# Side-chain replacements in an antibody against a DUF2384 protein

The target was a DUF2384 domain-containing protein from a Gammaproteobacteria bacterium: MSHLAQTGMYMQSAFVLAERPVPEVLARIRHGLPASMFDQIAATLGLSTSLLAAKLGIARRTLTRKHGMGTPLSAEVSEKVLRVARICNPARALFATDQAISQWLFKPDSALGDVAPIDLLDTELGAREVEALVRSLTYGQFV

The starting binder was an antibody Fv: VH: QVQLVQSGAEVRKPGASVKVSCKASGDTFSDYEISWVRQAPGQGLEWMGGIDNDSGTTNYAQAFQGRVTITANESTSTAYMELSSLRSEDTAIYYCARADDDRLFADYWGAGTLVTVSS VL: DIQMTQSPSTLSASIGDRVTITCRASEGVEDELAWYQQKPGKAPKLLIYKASTLESGAPSRFSGSGSGTDFTLTISSLQPDDFATYYCQQILRYPYTFGGGTKLEIK

Folding the sequences together gives this model.
Amino acid sequence: MSHLAQTGMYMQSAFVLAERPVPEVLARIRHGLPASMFDQIAATLGLSTSLLAAKLGIARRTLTRKHGMGTPLSAEVSEKVLRVARICNPARALFATDQAISQWLFKPDSALGDVAPIDLLDTELGAREVEALVRSLTYGQFV
Amino acid sequence: QVQLVQSGAEVRKPGASVKVSCKASGDTFSDYEISWVRQAPGQGLEWMGGIDNDSGTTNYAQAFQGRVTITANESTSTAYMELSSLRSEDTAIYYCARADDDRLFADYWGAGTLVTVSS
Amino acid sequence: DIQMTQSPSTLSASIGDRVTITCRASEGVEDELAWYQQKPGKAPKLLIYKASTLESGAPSRFSGSGSGTDFTLTISSLQPDDFATYYCQQILRYPYTFGGGTKLEIK
Repeated sequence: MSHLAQTGMYMQSAFVLAERPVPEVLARIRHGLPASMFDQIAATLGLSTSLLAAKLGIARRTLTRKHGMGTPLSAEVSEKVLRVARICNPARALFATDQAISQWLFKPDSALGDVAPIDLLDTELGAREVEALVRSLTYGQFV
Repeated sequence: QVQLVQSGAEVRKPGASVKVSCKASGDTFSDYEISWVRQAPGQGLEWMGGIDNDSGTTNYAQAFQGRVTITANESTSTAYMELSSLRSEDTAIYYCARADDDRLFADYWGAGTLVTVSS
Repeated sequence: DIQMTQSPSTLSASIGDRVTITCRASEGVEDELAWYQQKPGKAPKLLIYKASTLESGAPSRFSGSGSGTDFTLTISSLQPDDFATYYCQQILRYPYTFGGGTKLEIK
């Protein structure tokens, strides 16, 4: 496979970007991510862009206009896109497939007050609780 | 008033392809997702796939992956479904359906296109 | 794929009866579930969306309930126009699978 093809996949993947050094990630957020990264996350989780946008508290009109105009996402929306990647990446240690991660995201959990992880991702505080849950589950797996 | 007008009935031989069109009247085409649903004689509804008219992103049911291609032309407000390598069990009515961005459920359906596959 | 299991597959009932049709998802779909009514030779028609919201123009004798995995469509007093086939569909996750249908027949 050509280096260019691999570089193209890398440049379009929020999951890979979320693993990059913090200064690089910050620069990308401030510039604004391409709307295609949002589409990629939705596709990876088997969700429509409309459903994922609703779960993240993103107005669908904002995403539709940016897709149609090629304008980068705002910094706020870009952070929400990377929020999902930050949760899914470590969750791959717990689940064999992206489908299993997606199923888990929609399953109410008592550690979250009987709320599904996906329903906490509209705020940074809620997202931090989901991230902490993934870390706790991962730590218990190795202790 | 939203309407979905589908192309007319088709007859094909096994191994051929068929392309069905679905023209949407009215609003901004890019605000909607178009789904394709088929129904074989005496059988239930089977979701085949759909297209997000803004991004062009498609999703297909596994049973049709590799045989179905869904496209859209925004300038004509028309979605297309092409099914290749036809078999007799592909004889069915093929519906297009539209979901708006508020409810995400298919509130408008075409009248259906009968595709008959016979030798 | 999320499997949608409808029961019964066929239901015979008399005008005036209260009718209940069930739909079970193989995994939780929250409230992302629709009910459709289909009469012979016609396209399906949206009846209920978001599990319990009645579509504009649908008769008030129809109601939906449930969330997660178990859903119910109820017709409070069956009318002649209600003899049809009913389908549930989930739209939480692709592919957007339908139930197998329930054919409601006159007794």

The site was mostly helical, with a loop at Gly46 to Ser48, hydrophobic surfaces at Leu51 and Phe106, and charged residues including Lys55, Arg60 and Asp119. The antibody's light chain met the loop and the Ser102 to Phe106 stretch, while its heavy chain faced Arg60 and Thr64.

Antibody residues carry H: (heavy) or L: (light) and are numbered sequentially along each chain; target residues have no prefix. All structures and outcomes here were computed, and none was checked by experiment.

## H:Asp54Ile

H:Asp54Ile left predicted binding about the same. In CDR-H2, the aspartate had rested against Thr64, whereas isoleucine only grazed Ser50, Leu63, Thr64 and His67. Elsewhere, L:Arg93 lost its hydrogen bond to the Ser102 backbone. The hydrophobic side chain apparently found no snug seat, and the start remained the running best.

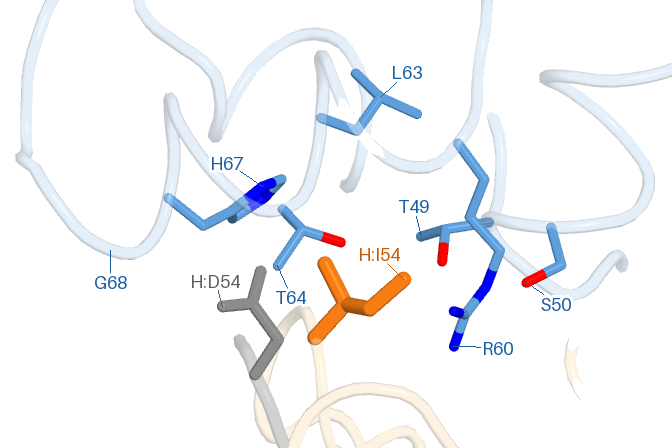
H:Asp54Ile near Leu63, Thr64 and His67, with the old side chain gray, the new one orange and target residues blue. The close-ups each come from a single predicted structure, whose polar contacts are dashed; the text follows the consensus of the predictions, so the two can differ.

## L:Glu32Tyr + L:Arg93Thr + L:Tyr94Leu

This combination was predicted to impair binding. L:Tyr32 gained packing against Leu51 and Lys55, and L:Leu94 kept the backbone hydrogen bond to Gly46 but lost Ser48. L:Thr93 leaned on Phe106, giving up arginine's contacts with Gly46, Ser102 and Gln103. The CDR-L3 losses may have outweighed the added packing.

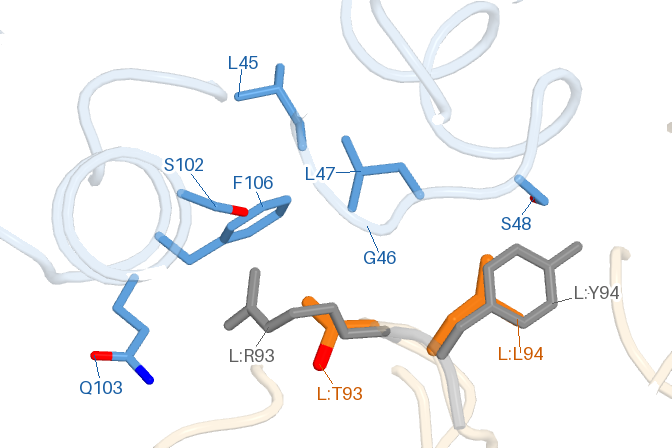
L:Arg93Thr and L:Tyr94Leu beside Gly46, Ser48, Ser102 and Phe106.

## H:Glu33Gln + H:Ser55Thr + L:Tyr96Leu

Predicted affinity fell sharply with these replacements, and the antibody could not be placed reliably on the target. H:Glu33 and L:Tyr96 had only brushed Ser48, as H:Ser55 had Asp39 and His67. Such faint contacts did not explain so large a drop.

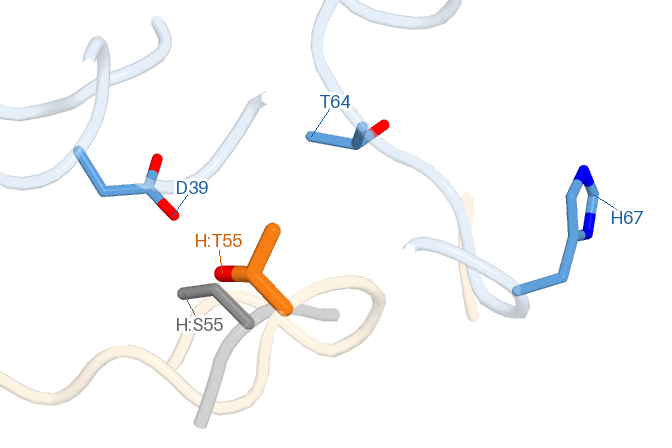
H:Ser55Thr with Asp39, Thr64 and His67.

## L:Arg93His

L:Arg93His alone was expected to give a much weaker binder, and its binding geometry was uncertain. Arginine had lain against Gly46, Ser102 and Gln103, hydrogen bonding to the side chain and backbone of Ser102. Histidine, shorter and usually neutral, probably could not span that gap.

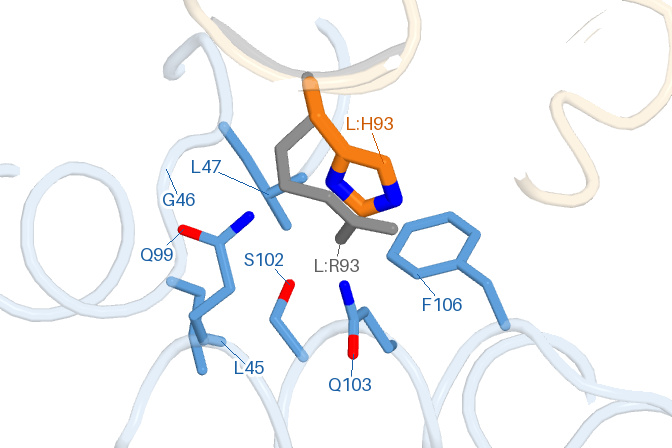
L:Arg93His laid onto the earlier design's pose, near Gly46, Ser102 and Gln103.

## H:Ser55Leu + L:Glu30Ile + L:Tyr94Thr

Computed binding went down steeply for this variant, leaving no trustworthy arrangement to inspect. Isoleucine could not reproduce the salt bridge from L:Glu30 to Lys55, threonine offered less surface than L:Tyr94 had laid against Leu47 and Ser48, and H:Leu55 added bulk near Asp39. Any of these might have contributed.

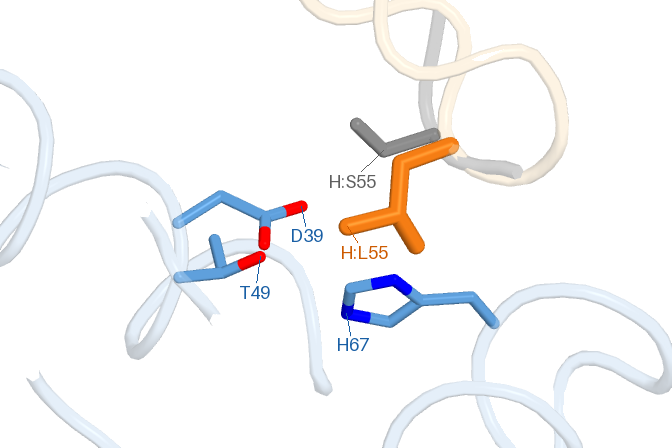
H:Ser55Leu laid onto the earlier design's pose, near Asp39, Thr49 and His67.

## L:Glu30Gln

L:Glu30Gln was predicted to improve binding and became the running best. The CDR-L1 glutamate had formed a salt bridge with Lys55, but it also sat close to the negative Asp119. Glutamine hydrogen bonded to both and kept the packing against Phe106. A neutral amide can both donate and accept hydrogen bonds, so it likely suited these oppositely charged neighbours while relieving the repulsion.

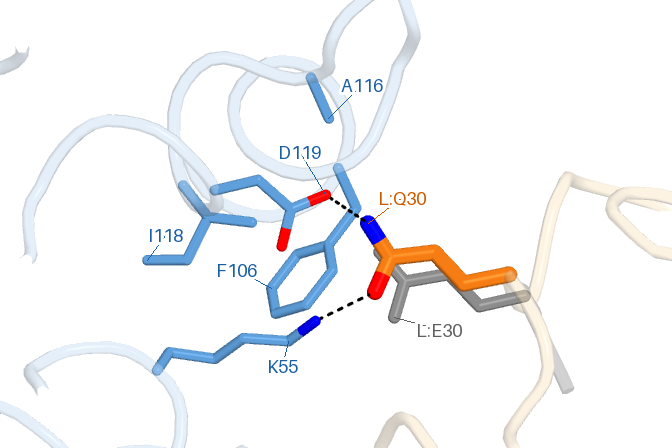
L:Glu30Gln among Lys55, Phe106 and Asp119.

## H:Asp101Tyr + L:Gln30Ser + L:Tyr94Phe

This variant was predicted to bind worse than the new running best. H:Tyr101 stayed against Arg60 and added Ser50, and L:Phe94 preserved tyrosine's loop contacts. L:Ser30, however, no longer held Lys55, Asp119 or Phe106. Its short reach was a plausible cause, though it was not tested alone.

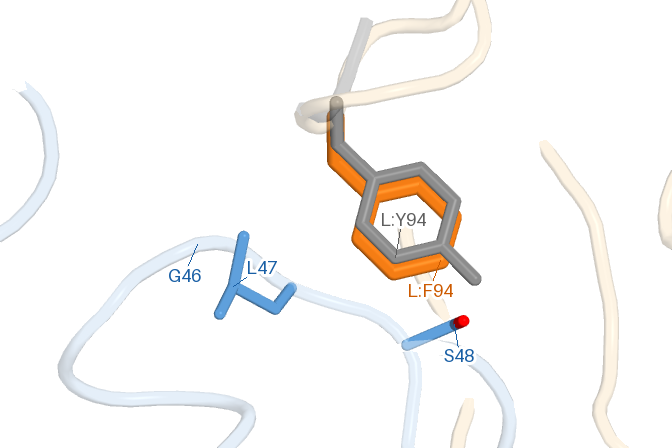
L:Tyr94Phe beside Gly46, Leu47 and Ser48.

## H:Asp101His

With H:Asp101His, predicted affinity rose, and the replacement was carried forward. Like aspartate, this CDR-H3 histidine lay against Arg60, and it added a backbone hydrogen bond with Ser50. The acid had made no salt bridge despite its positive neighbour, so trading its charge for a polar ring may have cost little.

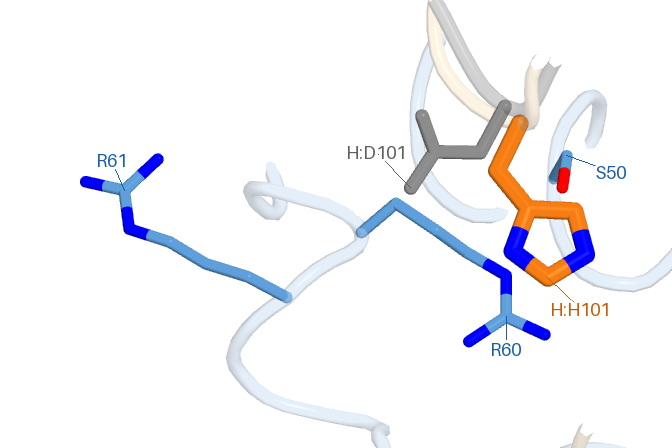
H:Asp101His with Ser50, Arg60 and Arg61.

## H:Glu33Asp + L:Glu32Leu + L:Thr53Ser

Computed binding went up with this trio, which joined the running best. L:Leu32 sat against Leu51 as glutamate had, arguably a better match for a hydrophobic surface. H:Asp33 only skimmed Ser48, position L:53 made no lasting contact before or after, and H:Leu104 lost its packing with Leu51. The contacts did not clearly explain the gain, and no single replacement could be credited.

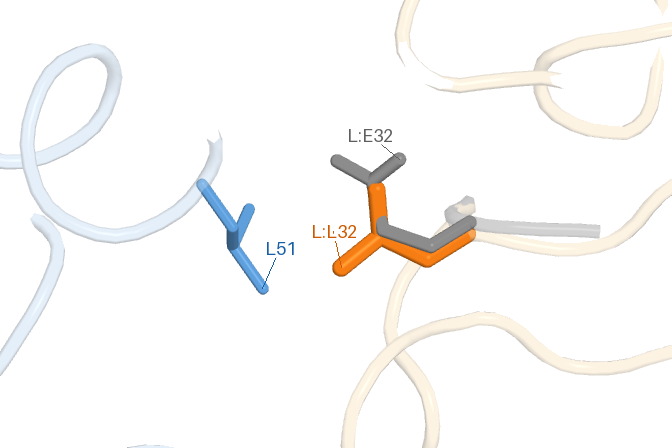
L:Glu32Leu next to Leu51.

## H:Gly56Asn + H:Asp102Lys + L:Tyr94Asn

Together these were expected to make a weaker binder. The heavy-chain positions lost faint contacts, H:56 with His3 and H:102 with Arg60 and Arg61, where a positive lysine may have been unwelcome. L:Asn94 kept the Gly46 backbone bond but no longer covered Leu47 and Ser48. New contacts from H:Leu104 to Leu51 and L:Tyr96 to Ser48 apparently did not compensate.

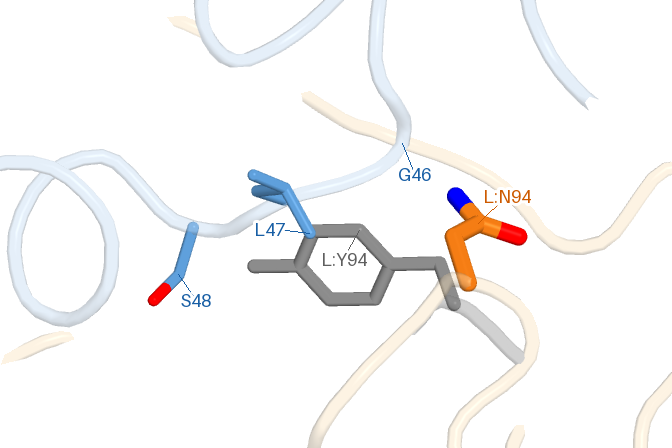
L:Tyr94Asn alongside Gly46, Leu47 and Ser48.

## L:Leu32Trp

Predicted affinity held roughly steady with L:Leu32Trp, so leucine stayed. Tryptophan reached Lys55 as well as Leu51, and H:Leu104 regained Leu51. There seemed to be room for a large ring, but the extra contact brought no clear advantage.

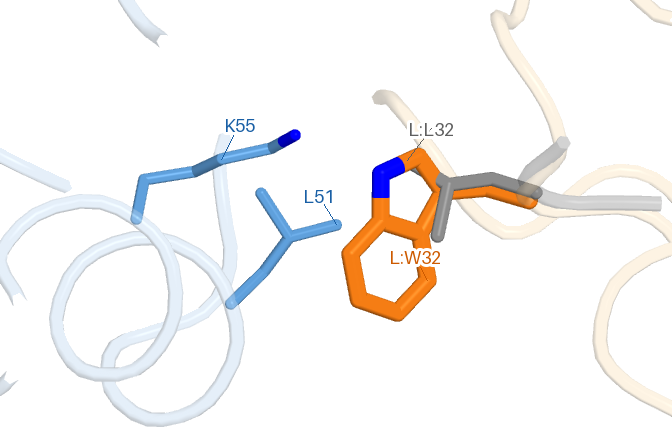
L:Leu32Trp with Leu51 and Lys55.

## H:Ser55Asp + L:Leu92Thr + L:Tyr94Leu

These replacements were predicted to impair binding. H:Asp55 gained contact with Arg65 but brought a negative charge close to Asp39, a likely repulsion. L:Thr92 still met Phe106, while L:Leu94 lost Ser48. Elsewhere, H:Asp54 gained a hydrogen bond to the Arg65 backbone, and H:His101 lost one that it made to Arg60 in the running best.

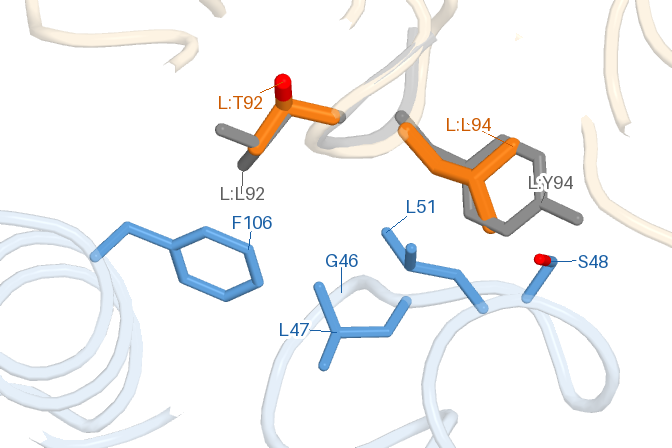
L:Tyr94Leu and L:Leu92Thr near Gly46, Leu47, Leu51 and Phe106.

## H:Asp54Ser + L:Leu92Gln + L:Tyr94Leu

Computed binding went down for this set. In the running best, H:Asp54 formed a salt bridge with Arg60, which serine reduced to a hydrogen bond. L:Gln92 stayed on Phe106, but L:Leu94 retained only the Gly46 backbone bond. H:His101 also loosened its hold on Arg60, as did L:Arg93 on Ser102. Gains at Ser48, Thr49 and Leu51 seemingly fell short of these scattered losses.

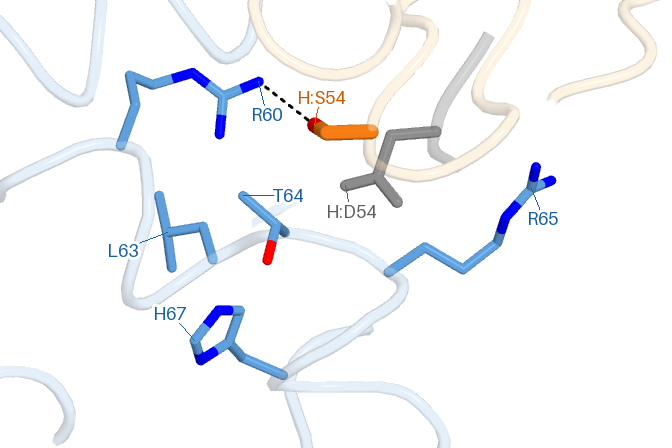
H:Asp54Ser near Arg60, Leu63 and Thr64.

## H:Leu104Pro

The H:Leu104Pro variant was predicted to bind about as well as the running best and was not kept. Leucine had rested on Ser50, whereas proline made no persistent contact, suggesting that this CDR-H3 side chain contributed little.

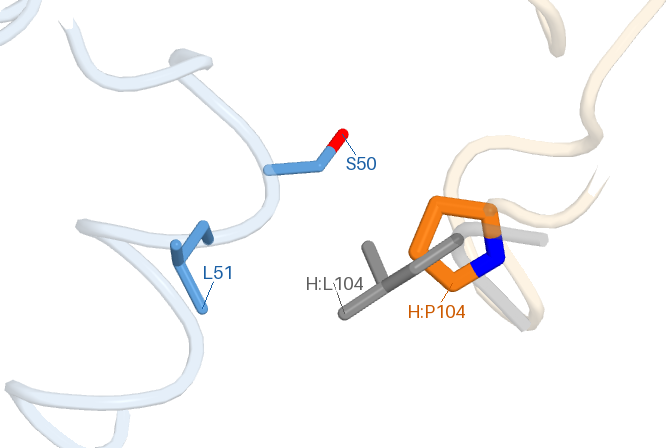
H:Leu104Pro beside Ser50 and Leu51.

## H:Asp54Ile + H:Asp102Val + L:Tyr94Glu

Predicted affinity fell a long way with this combination, and the antibody shifted on the target. H:Ile54 lay against Arg60 and Leu63, but the salt bridges to Arg60 from both H:54 and H:Asp52 disappeared, with H:Asp33 forming one instead. H:Val102 had no stable contact, and L:Glu94 merely grazed Gly46, losing the backbone bond. Disturbing both chains' footholds at once may explain the size of the fall.

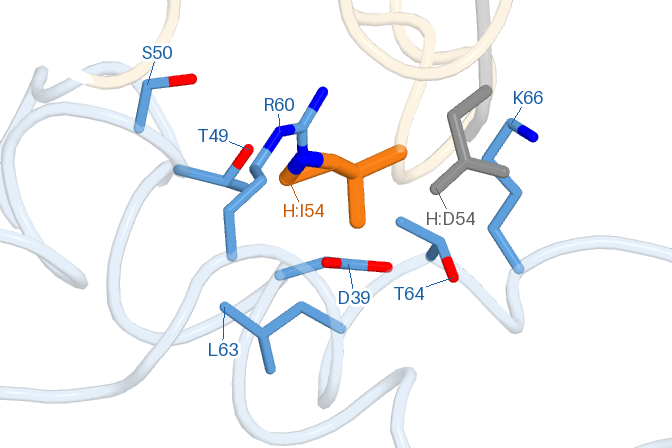
H:Asp54Ile among Arg60, Leu63 and Thr64.

## The final design

The overall best carried H:Glu33Asp + H:Asp101His + L:Glu30Gln + L:Glu32Leu + L:Thr53Ser. It was predicted to bind far better than the start, with a confidently modelled interface.

Its sequence was: VH: QVQLVQSGAEVRKPGASVKVSCKASGDTFSDYDISWVRQAPGQGLEWMGGIDNDSGTTNYAQAFQGRVTITANESTSTAYMELSSLRSEDTAIYYCARADHDRLFADYWGAGTLVTVSS VL: DIQMTQSPSTLSASIGDRVTITCRASEGVQDLLAWYQQKPGKAPKLLIYKASSLESGAPSRFSGSGSGTDFTLTISSLQPDDFATYYCQQILRYPYTFGGGTKLEIK

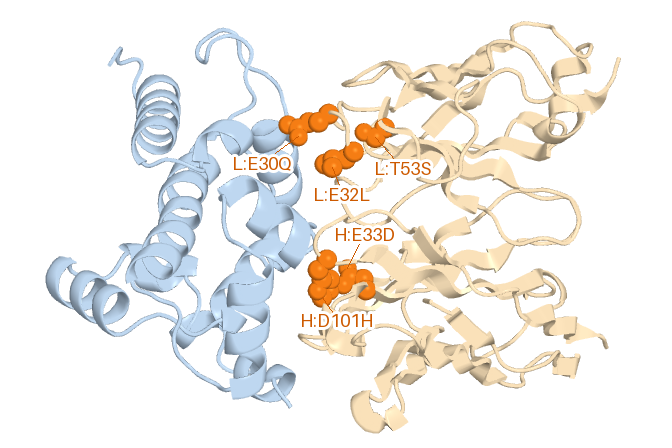
The whole final complex, with the target pale blue, the binder pale orange and side chains that differ from the start as orange spheres.

## What this target wants

On the light chain, the predictions favored a long hydrogen-bond donor, arginine, at L:93 to reach Ser102, and a neutral glutamine at L:30 between Lys55 and Asp119. Single replacements supported both choices. Leucine or tryptophan at L:32 covered Leu51, while L:Leu92 met Phe106 and the untested L:Glu27 bonded to Gln103. L:Tyr94 on the Gly46 loop looked worth keeping: every variant that replaced it was predicted to bind worse, although each also carried other changes.

On the heavy chain, the predictions favored surrounding Arg60 with histidine at H:101 and acids at H:52 and H:54. Evidence for the acids was softer, since H:Asp52 was never replaced and isoleucine at H:54 was tolerated in the starting design.

The predictions argued against shortening L:Arg93 or placing an acid beside Asp119, and more tentatively against larger or acidic residues at H:55 near Asp39. Matching each side chain's reach and charge to its neighbours appeared to matter more than adding contact area.